# A minibinder against a Bacillus PLD phosphodiesterase domain-containing protein

A glycine sits in the middle of the helix that forms much of this site, with isoleucines, a tyrosine and positively charged side chains around it. The target is a PLD phosphodiesterase domain-containing protein from Bacillus, and the binder is a helical minibinder of 93 residues. All structures and binding effects here are computed estimates that experiments would have to confirm.

Target sequence: MIRLINLTKKNKLDSALIKWAGIFRYLQCIQPNGFTLKEWISLNKQHIDEGIVHTLFRILEDMELIKQSQNKYIVINDIQLQRIFELAEIVGSFDYDSLETENEQLLWTIPHGINPVIPRRISKHFEYLNTWIQNLIQTANKRIIFFSPYYSVAGIQQLMISLKALSENKSGITIDWIVNDYDLDMNRKAFEYLLEQSLHENIQMRIFEPLEKQEKKLWFHAKLLLIDQEKGYMGSANFSERALQTQFELGVPLNEQQTKSLVQLIDFWIVSGQFSAKIIV

Starting binder: MSSEELKKKYGPETREPIKFLLFSVEGDLGLFLEDRNEKLLENIKEDIAELKKYGLNVEKLEEVVKEAEKAKPSEKKKIRARMKRIRLELMKF

Predicted starting complex, target first:
């Protein structure tokens, strides 16, 4: 059912579900021995991409609602097919785009050589955090926020593959780096390395830290990556080699509303001066 | 003509095409509300004309189509709900 809802929402065809149910009902009644794909498409009247129809029929075959024999299809279970289309229409009427299935994915960093080996039935629920972060960075169109108490040279080096690819393919990107203590030796060395990489010709970069001279200095331990107010990551891993490659770390993807809320909070702290600009390039 | 009168006048082979036209009107109206494609509106009007030839009372269908032609985005769900109620009422045969 979720595959059916995703197919229709992706193609802006969620309103067509009731018509498609009608076509299957009609064909079952007048052609109980089977119907062709062309016959089904002709009843749709509106032009429809045949690729969408092939995908629909594959979904329904996988659900055991229809089957194919000799270029003809038959409805195996008409009651269940009608129920599935009715439920898909109802569920699809809710705005699930802001509550995407992407939030069901878990992210991890797992040490090499751990025994016993984790079975695939467990590990299939996780994706590698570093790979996810690299892919996420490349989706940026306007702004990236890195938020972590710690960065290392090796951690920045891991990110550099995606950052260089981004800088070669896009312009007008701003990258904001939030760090707890810029002057900490590990952090300072990481940002000195970053600034040497010549990314600033195509990418504006800003480095912020909490205002040092306030009566209560903001200390944070959150680790975030936020893209364009649209998507992001939250987890345990700092942007360091240990957290990205060698330690056990966990994370989750962020949806659009969660990302917007966090960007608003960070921007409030930047505008109010709670985070002060250390470097602007 | 009432649903009971339609059931008496038409056998199953004629009732199924009528039901299909009703499903088609509902689906095409939903798509028209999302993407103001005039071809969809044309198909809807042709289907309603065919339903009228079978003797269905299409007055409510014609009214909901006119409402859909003038609909704002905020009215889509209300109009779809009304169309579904009309179809269910007309399909009682």
């Amino acid at each position: 059912m979720i595959r059916l809802i995703n197919l229709t929402k992706k193609n802006k065809l969620d309103s067509a579900l009731i018509k498609w149910a009608g076509i299957f009902r009609y064909l079952q009644c007048i052609q109980p021995n089977g119907f062709t794909l062309k016959e089904w498409i002709s009843l749709n009247k509106q032009h429809i991409d045949e690729g969408i129809v092939h995908t629909l029929f594959r979904i329904l075959e996988d659900m055991e609602l229809i089957k194919q024999s000799q270029n003809k299809y038959i409805v195996i279970n008409d009651i269940q097919l009608q129920r599935i289309f009715e439920l898909a229409e109802i569920v699809g009427s809710f705005d699930y785009d802001s509550l995407e299935t992407e939030n069901e994915q878990l992210l991890w960093t797992i040490p090499h050589g751990i025994n016993p080996v984790i079975p695939r039935r467990i590990s299939k629920h996780f994706e590698y955090l570093n790979t996810w972060i690299q892919n996420l960075i490349q989706t940026a169109n306007k702004r990236i926020i890195f938020f972590s108490p710690y960065y290392s040279v090796a951690g920045i080096q891991q990110l550099m593959i995606s950052l260089k690819a981004l800088s070669e393919n896009k312009s007008g990107i701003t990258i904001d780096w939030i760090v707890n203590d810029y002057d900490l030796d590990m952090n300072r060395k990481a940002f000195e390395y970053l600034l040497e990489q010549s990314l600033h010709e195509n990418i504006q970069m800003r480095i912020f830290e909490p205002l040092e001279k306030q009566e209560k200095k903001l200390w944070f331990h959150a680790k975030l990556l936020l893209i364009d107010q649209e998507k992001g990551y939250m987890g345990s891993a700092n942007f360091s080699e240990r957290a990205l490659q060698t330690q056990f770390e966990l994370g989750v993807p962020l949806n659009e509303q969660q990302t917007k809320s966090l960007v608003q909070l960070i921007d409030f702290w930047i505008v109010s001066g709670q985070f002060s600009a250390k470097i602007i390039v | 003509m009432s649903s009971e009168e339609l059931k008496k006048k038409y056998g199953p082979e004629t009732r199924e095409p009528i039901k299909f036209l009703l499903f088609s009107v509902e689906g095409d109206l939903g798509l028209f509300l999302e993407d103001r494609n005039e071809k969809l509106l044309e198909n809807i009007k042709e289907d309603i004309a065919e339903l009228k030839k079978y003797g269905l009372n299409v007055e409510k269908l014609e009214e909901v189509v006119k409402e859909a032609e003038k609909a704002k985005p905020s009215e889509k769900k209300k109009i779809r709900a009304r169309m579904k109620r009309i179809r269910l009422e007309l399909m009682k045969f």

Each candidate carried mutations in the binder and was compared with the parent, the best design up to that point.

## Charged edges of the site

The first candidate combined p.Glu16Trp and p.Asp28Glu, and the predicted effect was strongly negative. In the parent, both positions on the binder's second helix formed salt bridges: Glu16 with target Arg25, and Asp28 with target Lys19. The candidate could not be placed reliably on the target. A bulky indole or a longer acid may have fitted poorly, but the two were not tested apart.

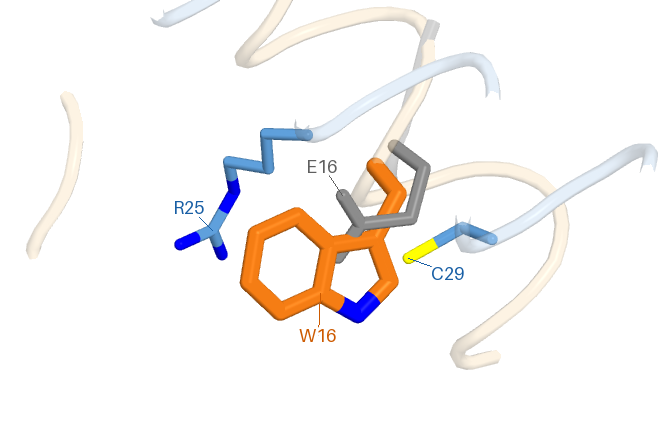
p.Glu16Trp laid onto the parent's pose, with the old side chain in gray, the new one in orange, and target Arg25 and Cys29 in blue. Dashes in these pictures mark polar contacts in a single prediction; the discussion ignores those that don't recur across predictions.

For p.Glu26Asp alone, the predicted effect was neutral. The shorter acid still touched target Ile18 and no longer sat close to the like charge of target Glu89, while binder Phe23 lost contact with target Arg25. Any relief from repulsion brought no net benefit, and the parent stayed.

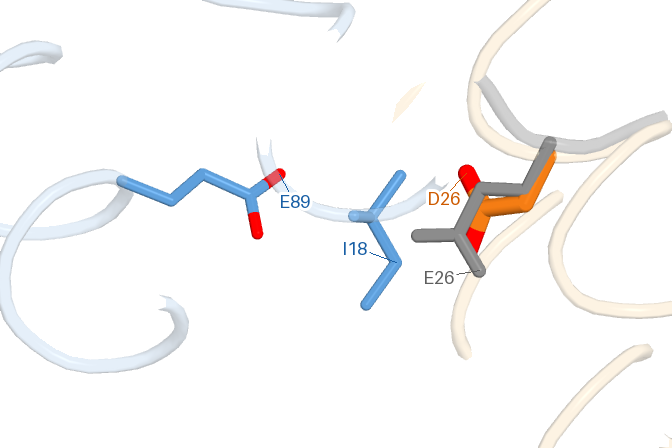
p.Glu26Asp beside target Ile18 and Glu89.

Together, p.Glu16Ile, p.Asp28Tyr and p.Arg80Asn had a strongly negative predicted effect. They removed the charges that had paired with target Arg25, Lys19 and Glu89, respectively. Arg80, on the binder's fifth helix, had also hydrogen-bonded to target Ser15. No dependable binding mode emerged, perhaps because so much charge pairing was removed at once.

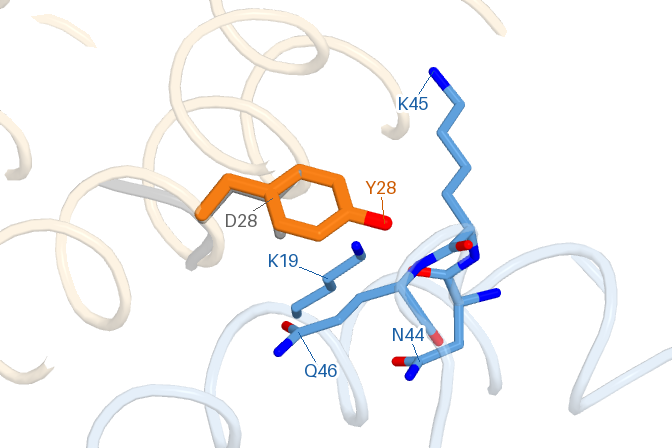
p.Asp28Tyr laid onto the parent's pose, near target Lys19, Asn44, Lys45 and Gln46.

## Around target Ser15

The predicted effect of p.Pro17Ile, p.Gly30Ser and p.Leu31Ile was negative. Binder Ile17 lay against target Tyr26 as the proline had. Ser30 touched target Ser15 but lacked the backbone hydrogen bond that Gly30 had made to it. Ile31 kept contact with target Ser15 and Ala16 but did not reach Leu13. Glycine may have allowed a closer backbone approach, though no candidate isolated it.

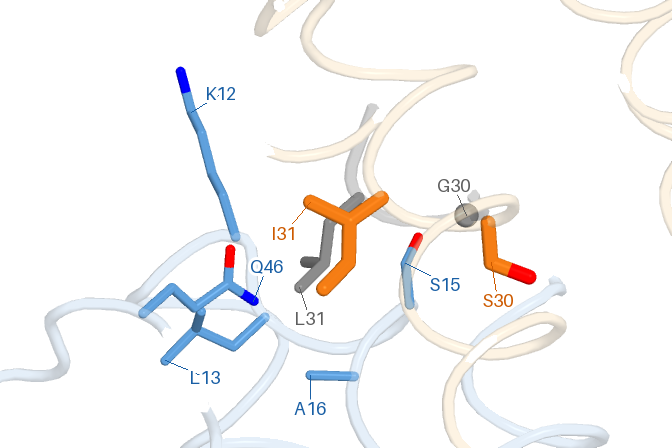
p.Leu31Ile and p.Gly30Ser among target Lys12, Leu13, Ser15, Ala16 and Gln46.

Pairing p.Lys77Asn with p.Arg80Tyr on the fifth helix gave a negative predicted effect. Binder Lys77 had hydrogen-bonded to the backbone of target Ser93, whereas the shorter asparagine made no lasting contact. Tyr80 lay against target Glu89 and hydrogen-bonded to it, but the salt bridge and the bond to target Ser15 were gone. Long, positive side chains may suit this acidic edge better.

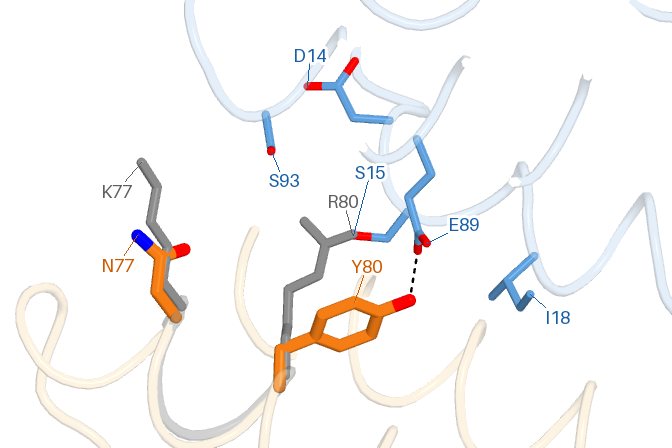
p.Arg80Tyr and p.Lys77Asn with target Asp14, Ser15, Ile18, Glu89 and Ser93.

A candidate with p.Leu31Ser, p.Asn43Leu and p.Lys66Glu came out neutral in predicted effect and was not kept. Binder Ser31 only grazed target Ser15 and Ala16, while Leu43, on the third helix, settled against target Lys45 and Gln46, which the asparagine had scarcely reached. Position 66 stayed clear of the target, and binder Phe20 lost contact with target Gly22. Either the gains and losses balanced, or Leu31 mattered less than its contacts suggested.

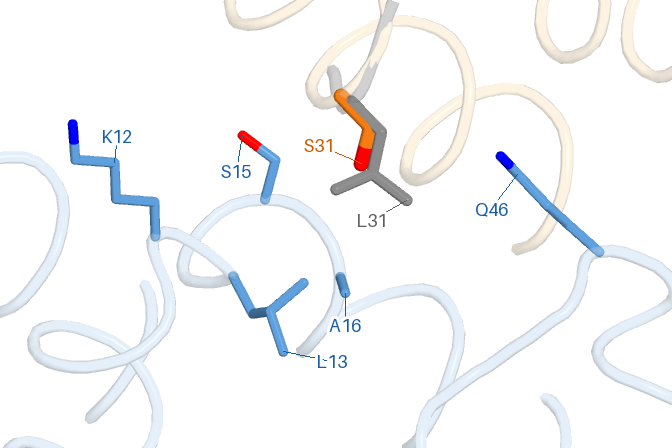
p.Leu31Ser with target Lys12, Leu13, Ser15, Ala16 and Gln46.

## The helix face from target Ile18 to Cys29

With p.Phe23Met, the predicted effect was strongly positive, and this candidate became the parent. Phe23, in the middle of the second helix, had rested on target Ile18, Gly22 and Arg25. Methionine kept Ile18 and Gly22 and reached Ala21 in place of Arg25, which now lay against binder Glu16. Alanine and glycine leave a shallow hollow on a helix, and a flexible, unbranched side chain probably followed that surface better than a rigid ring.

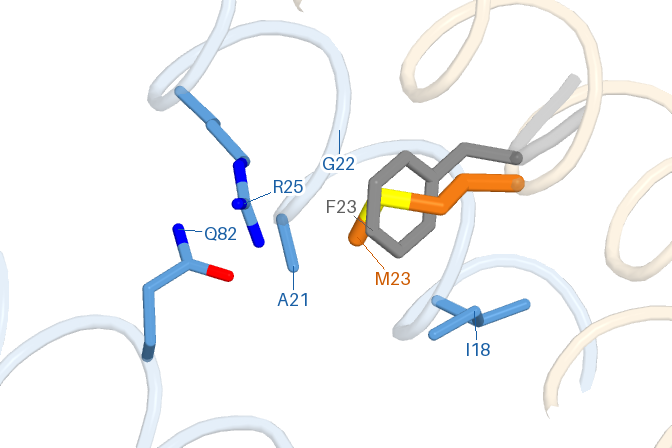
p.Phe23Met with target Ile18, Ala21, Gly22, Arg25 and Gln82.

The combination of p.Pro12Asp, p.Pro17Tyr and p.Glu26Asp had a positive predicted effect and was carried forward. Binder Asp12 brushed target Cys29, Tyr17 took over the contact with target Tyr26, and Asp26 stayed on target Ile18, away from Glu89. Binder Glu13 gained contact with target Cys29 and Ile30, and Glu89 paired with binder Arg80 but no longer with Lys84. Since p.Glu26Asp had been neutral on an earlier parent, the proline replacements were the likelier cause, perhaps by letting the start of the helix settle closer.

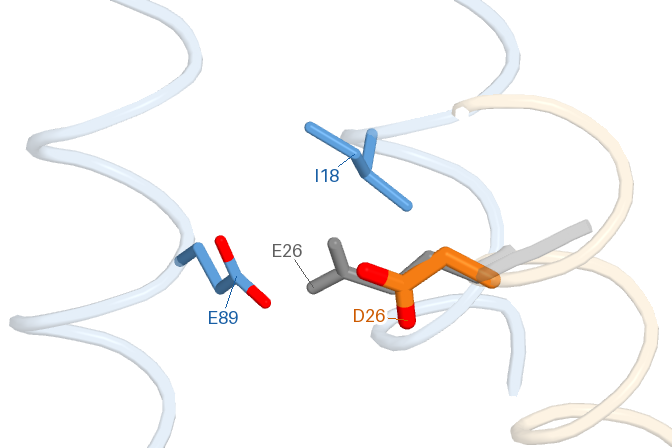
p.Glu26Asp with target Ile18 and Glu89.

Introducing p.Tyr17Ser, p.Met23Asn and p.Arg80Lys produced a strongly negative predicted effect. Binder Ser17 hardly reached target Tyr26, and Asn23 kept target Ile18 and Gly22 but lost Ala21. Lys80 held the hydrogen bond to target Ser15 without bridging to Glu89. The binder shifted, and its Phe20 left target Gly22. A polar amide on a nonpolar patch was one plausible cost, but every mutation here gave something up.

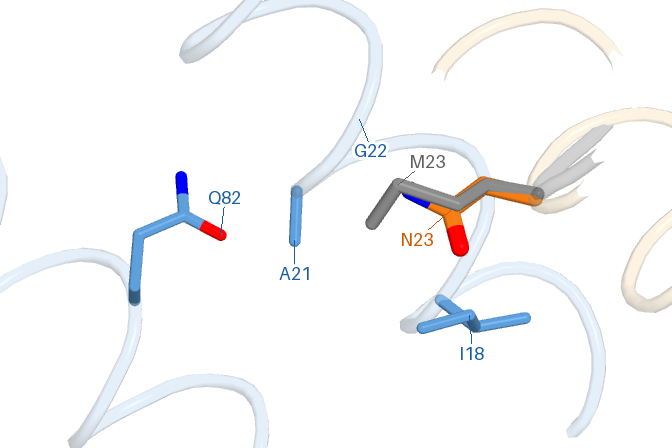
p.Met23Asn with target Ile18, Ala21, Gly22 and Gln82.

For p.Asp12Glu, p.Leu21Met and p.Asp26Asn, the predicted effect was negligible, so the parent stood. The longer Glu12 rested more fully on target Cys29, and position 21 remained out of contact. Asn26 touched target Ile18 as the acid had, suggesting that this position did not need a charge. The bridge from binder Arg80 to target Glu89 lapsed without an evident net cost.

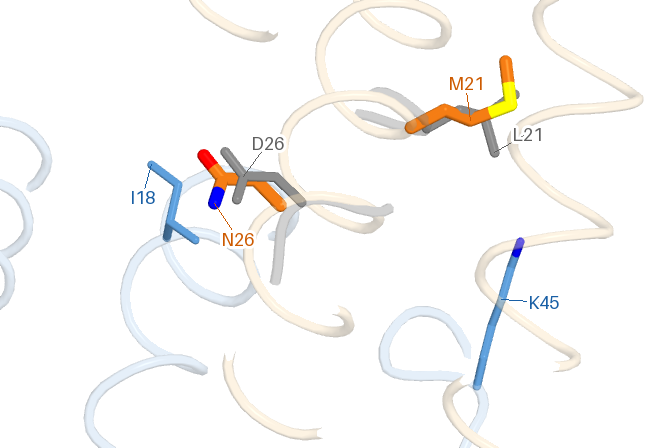
p.Asp26Asn and p.Leu21Met, with target Ile18 and Lys45.

The single mutation p.Tyr17Phe was neutral in predicted effect and was not adopted. The phenyl ring lay against target Tyr26 just as the tyrosine had, so the hydroxyl appeared to contribute little.

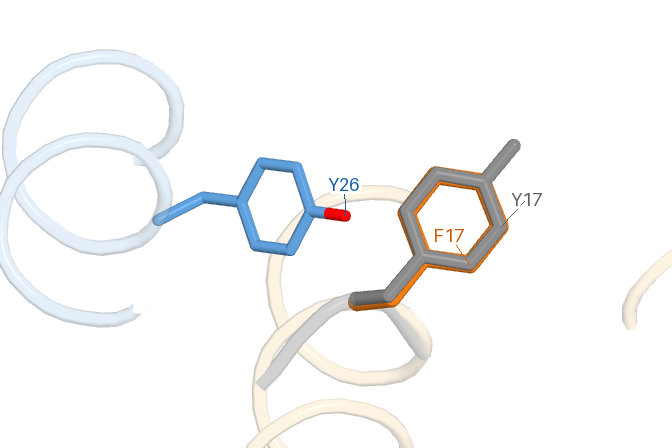
p.Tyr17Phe against target Tyr26.

When p.Ser24Glu, p.Gly27Val and p.Met91Phe were combined, the predicted effect was strongly negative. In the parent, binder Ser24 had skimmed target Lys19, Gly27 had lain just off target Ser15, Ile18 and Lys19, and Met91 had grazed target Arg25. The candidate had no reliable placement. Each mutation added bulk, so those light contacts may have marked places where the helices ran too close to accept more.

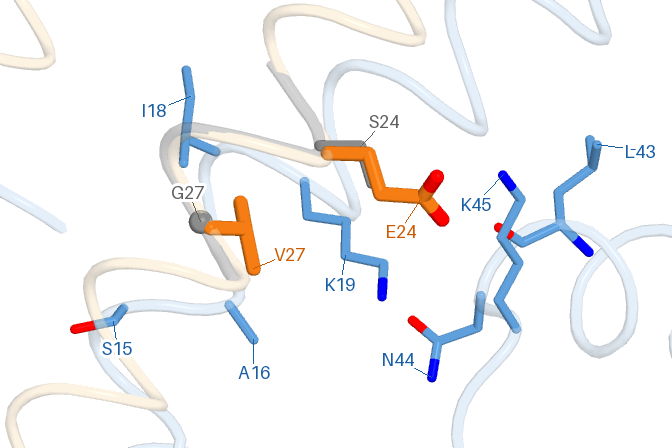
p.Ser24Glu and p.Gly27Val laid onto the parent's pose, near target Ser15, Ile18, Lys19 and Lys45.

## The loop at target Lys45 and Gln46

A candidate carrying p.Asn43Glu and p.Arg85Leu showed a positive predicted effect and became the parent. Binder Glu43 hydrogen-bonded to target Gln46, which the asparagine had only grazed, and its charge plausibly suited the neighbouring Lys45. Elsewhere, binder Met23 reached target Gln82, Arg80 lay against target Ser15, and Lys84 regained its bridge to target Glu89. Position 85 made no steady contact before or after, though an indirect contribution could not be excluded.

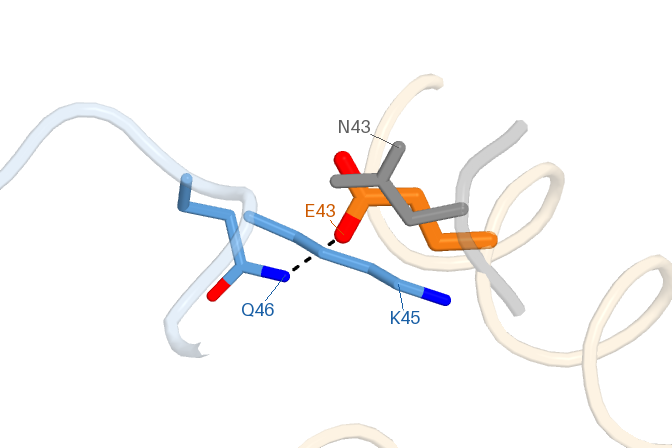
p.Asn43Glu beside target Lys45 and Gln46.

The pair p.Glu43Ile and p.Arg87Lys was negative in predicted effect. Binder Ile43 rested on target Lys45 and Gln46 but could not hydrogen-bond, and Lys87 nearly lost the contact that arginine had made with target Ile18. Binder Met23 also came away from target Ile18 and Gln82, and Arg80 sat less closely on target Ser15. The loosening thus extended to the centre of the interface, and either mutation could have caused it.

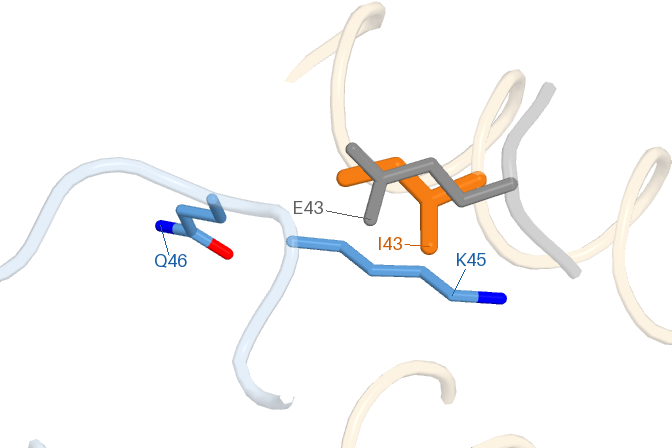
p.Glu43Ile beside target Lys45 and Gln46.

With p.Met23Pro and p.Glu43Lys, the predicted effect was strongly negative. Binder Pro23 touched only target Ile18, giving up Ala21, Gly22 and Gln82, and binder Phe20 also lost Gly22. Proline lacks a backbone NH and may have distorted the helix. Lys43 dropped the bond to target Gln46 and lay against target Lys45, bringing like charges together.

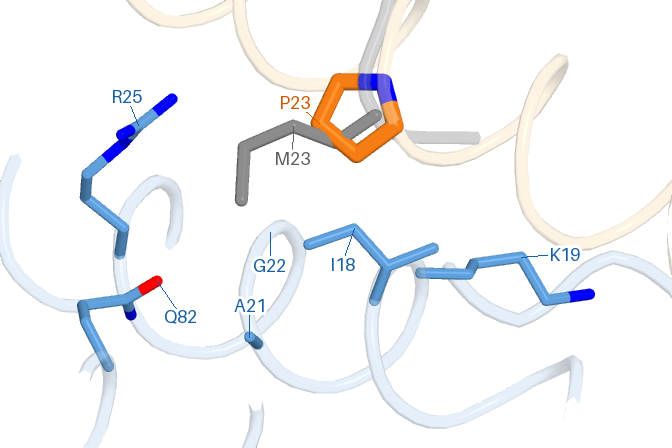
p.Met23Pro with target Ile18, Ala21, Gly22, Arg25 and Gln82.

## The flank at target Arg25

On its own, p.Glu16Gln had a neutral predicted effect and was not retained. Glutamine kept the contacts with target Arg25, Tyr26 and Cys29 but lost the salt bridge, while binder Lys19 no longer sat close to the positive Arg25. Either shape mattered more than charge here, or reduced repulsion offset the lost bridge.

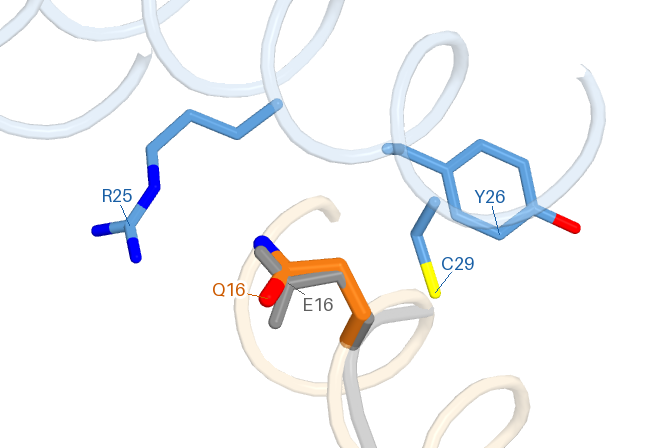
p.Glu16Gln with target Arg25, Tyr26 and Cys29.

## The whole interface

The best design carried p.Pro12Asp, p.Pro17Tyr, p.Phe23Met, p.Glu26Asp, p.Asn43Glu and p.Arg85Leu. Its predicted binding was far better than that of the starting binder, and its interface was modelled with confidence.

Final binder: MSSEELKKKYGDETREYIKFLLMSVDGDLGLFLEDRNEKLLEEIKEDIAELKKYGLNVEKLEEVVKEAEKAKPSEKKKIRARMKLIRLELMKF

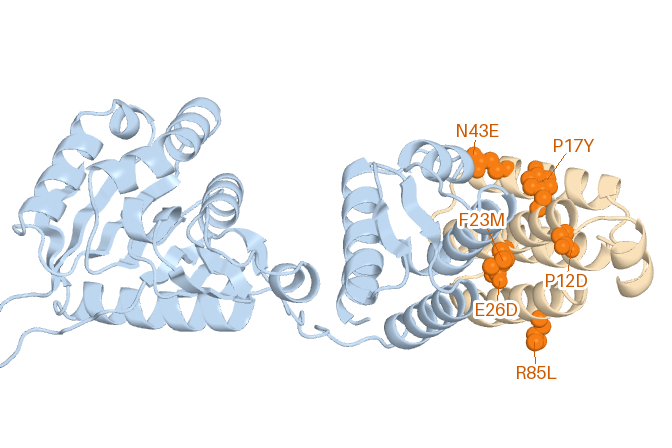
The final complex, with the target in pale blue, the binder in pale orange, and side chains that differ from the start as orange spheres.

## What the predictions favored

At the centre, the predictions favored a flexible hydrophobic side chain at binder position 23, over target Ile18, Ala21 and Gly22. Methionine there was the only improvement traced to a single mutation. Beside it, binder Phe20, which was never mutated, covered target Gly22, Ile23, Tyr26 and Leu43. Either tyrosine or phenylalanine at binder position 17 suited target Tyr26.

Around this core, the favored designs had a glutamate at binder position 43 for target Gln46, Asp28 facing target Lys19, Arg80 between target Ser15 and Glu89, and Arg87 on target Ile18. These preferences were less certain, because the positions were only mutated alongside others. Binder position 16 accepted glutamate or glutamine, and position 26 accepted either acid or asparagine.

The predictions argued for avoiding proline or a short polar residue at binder position 23, added bulk at 24, 27 and 30, a positive charge beside target Lys45, and the removal of several salt bridges at once, although each of these warnings came from combined mutations.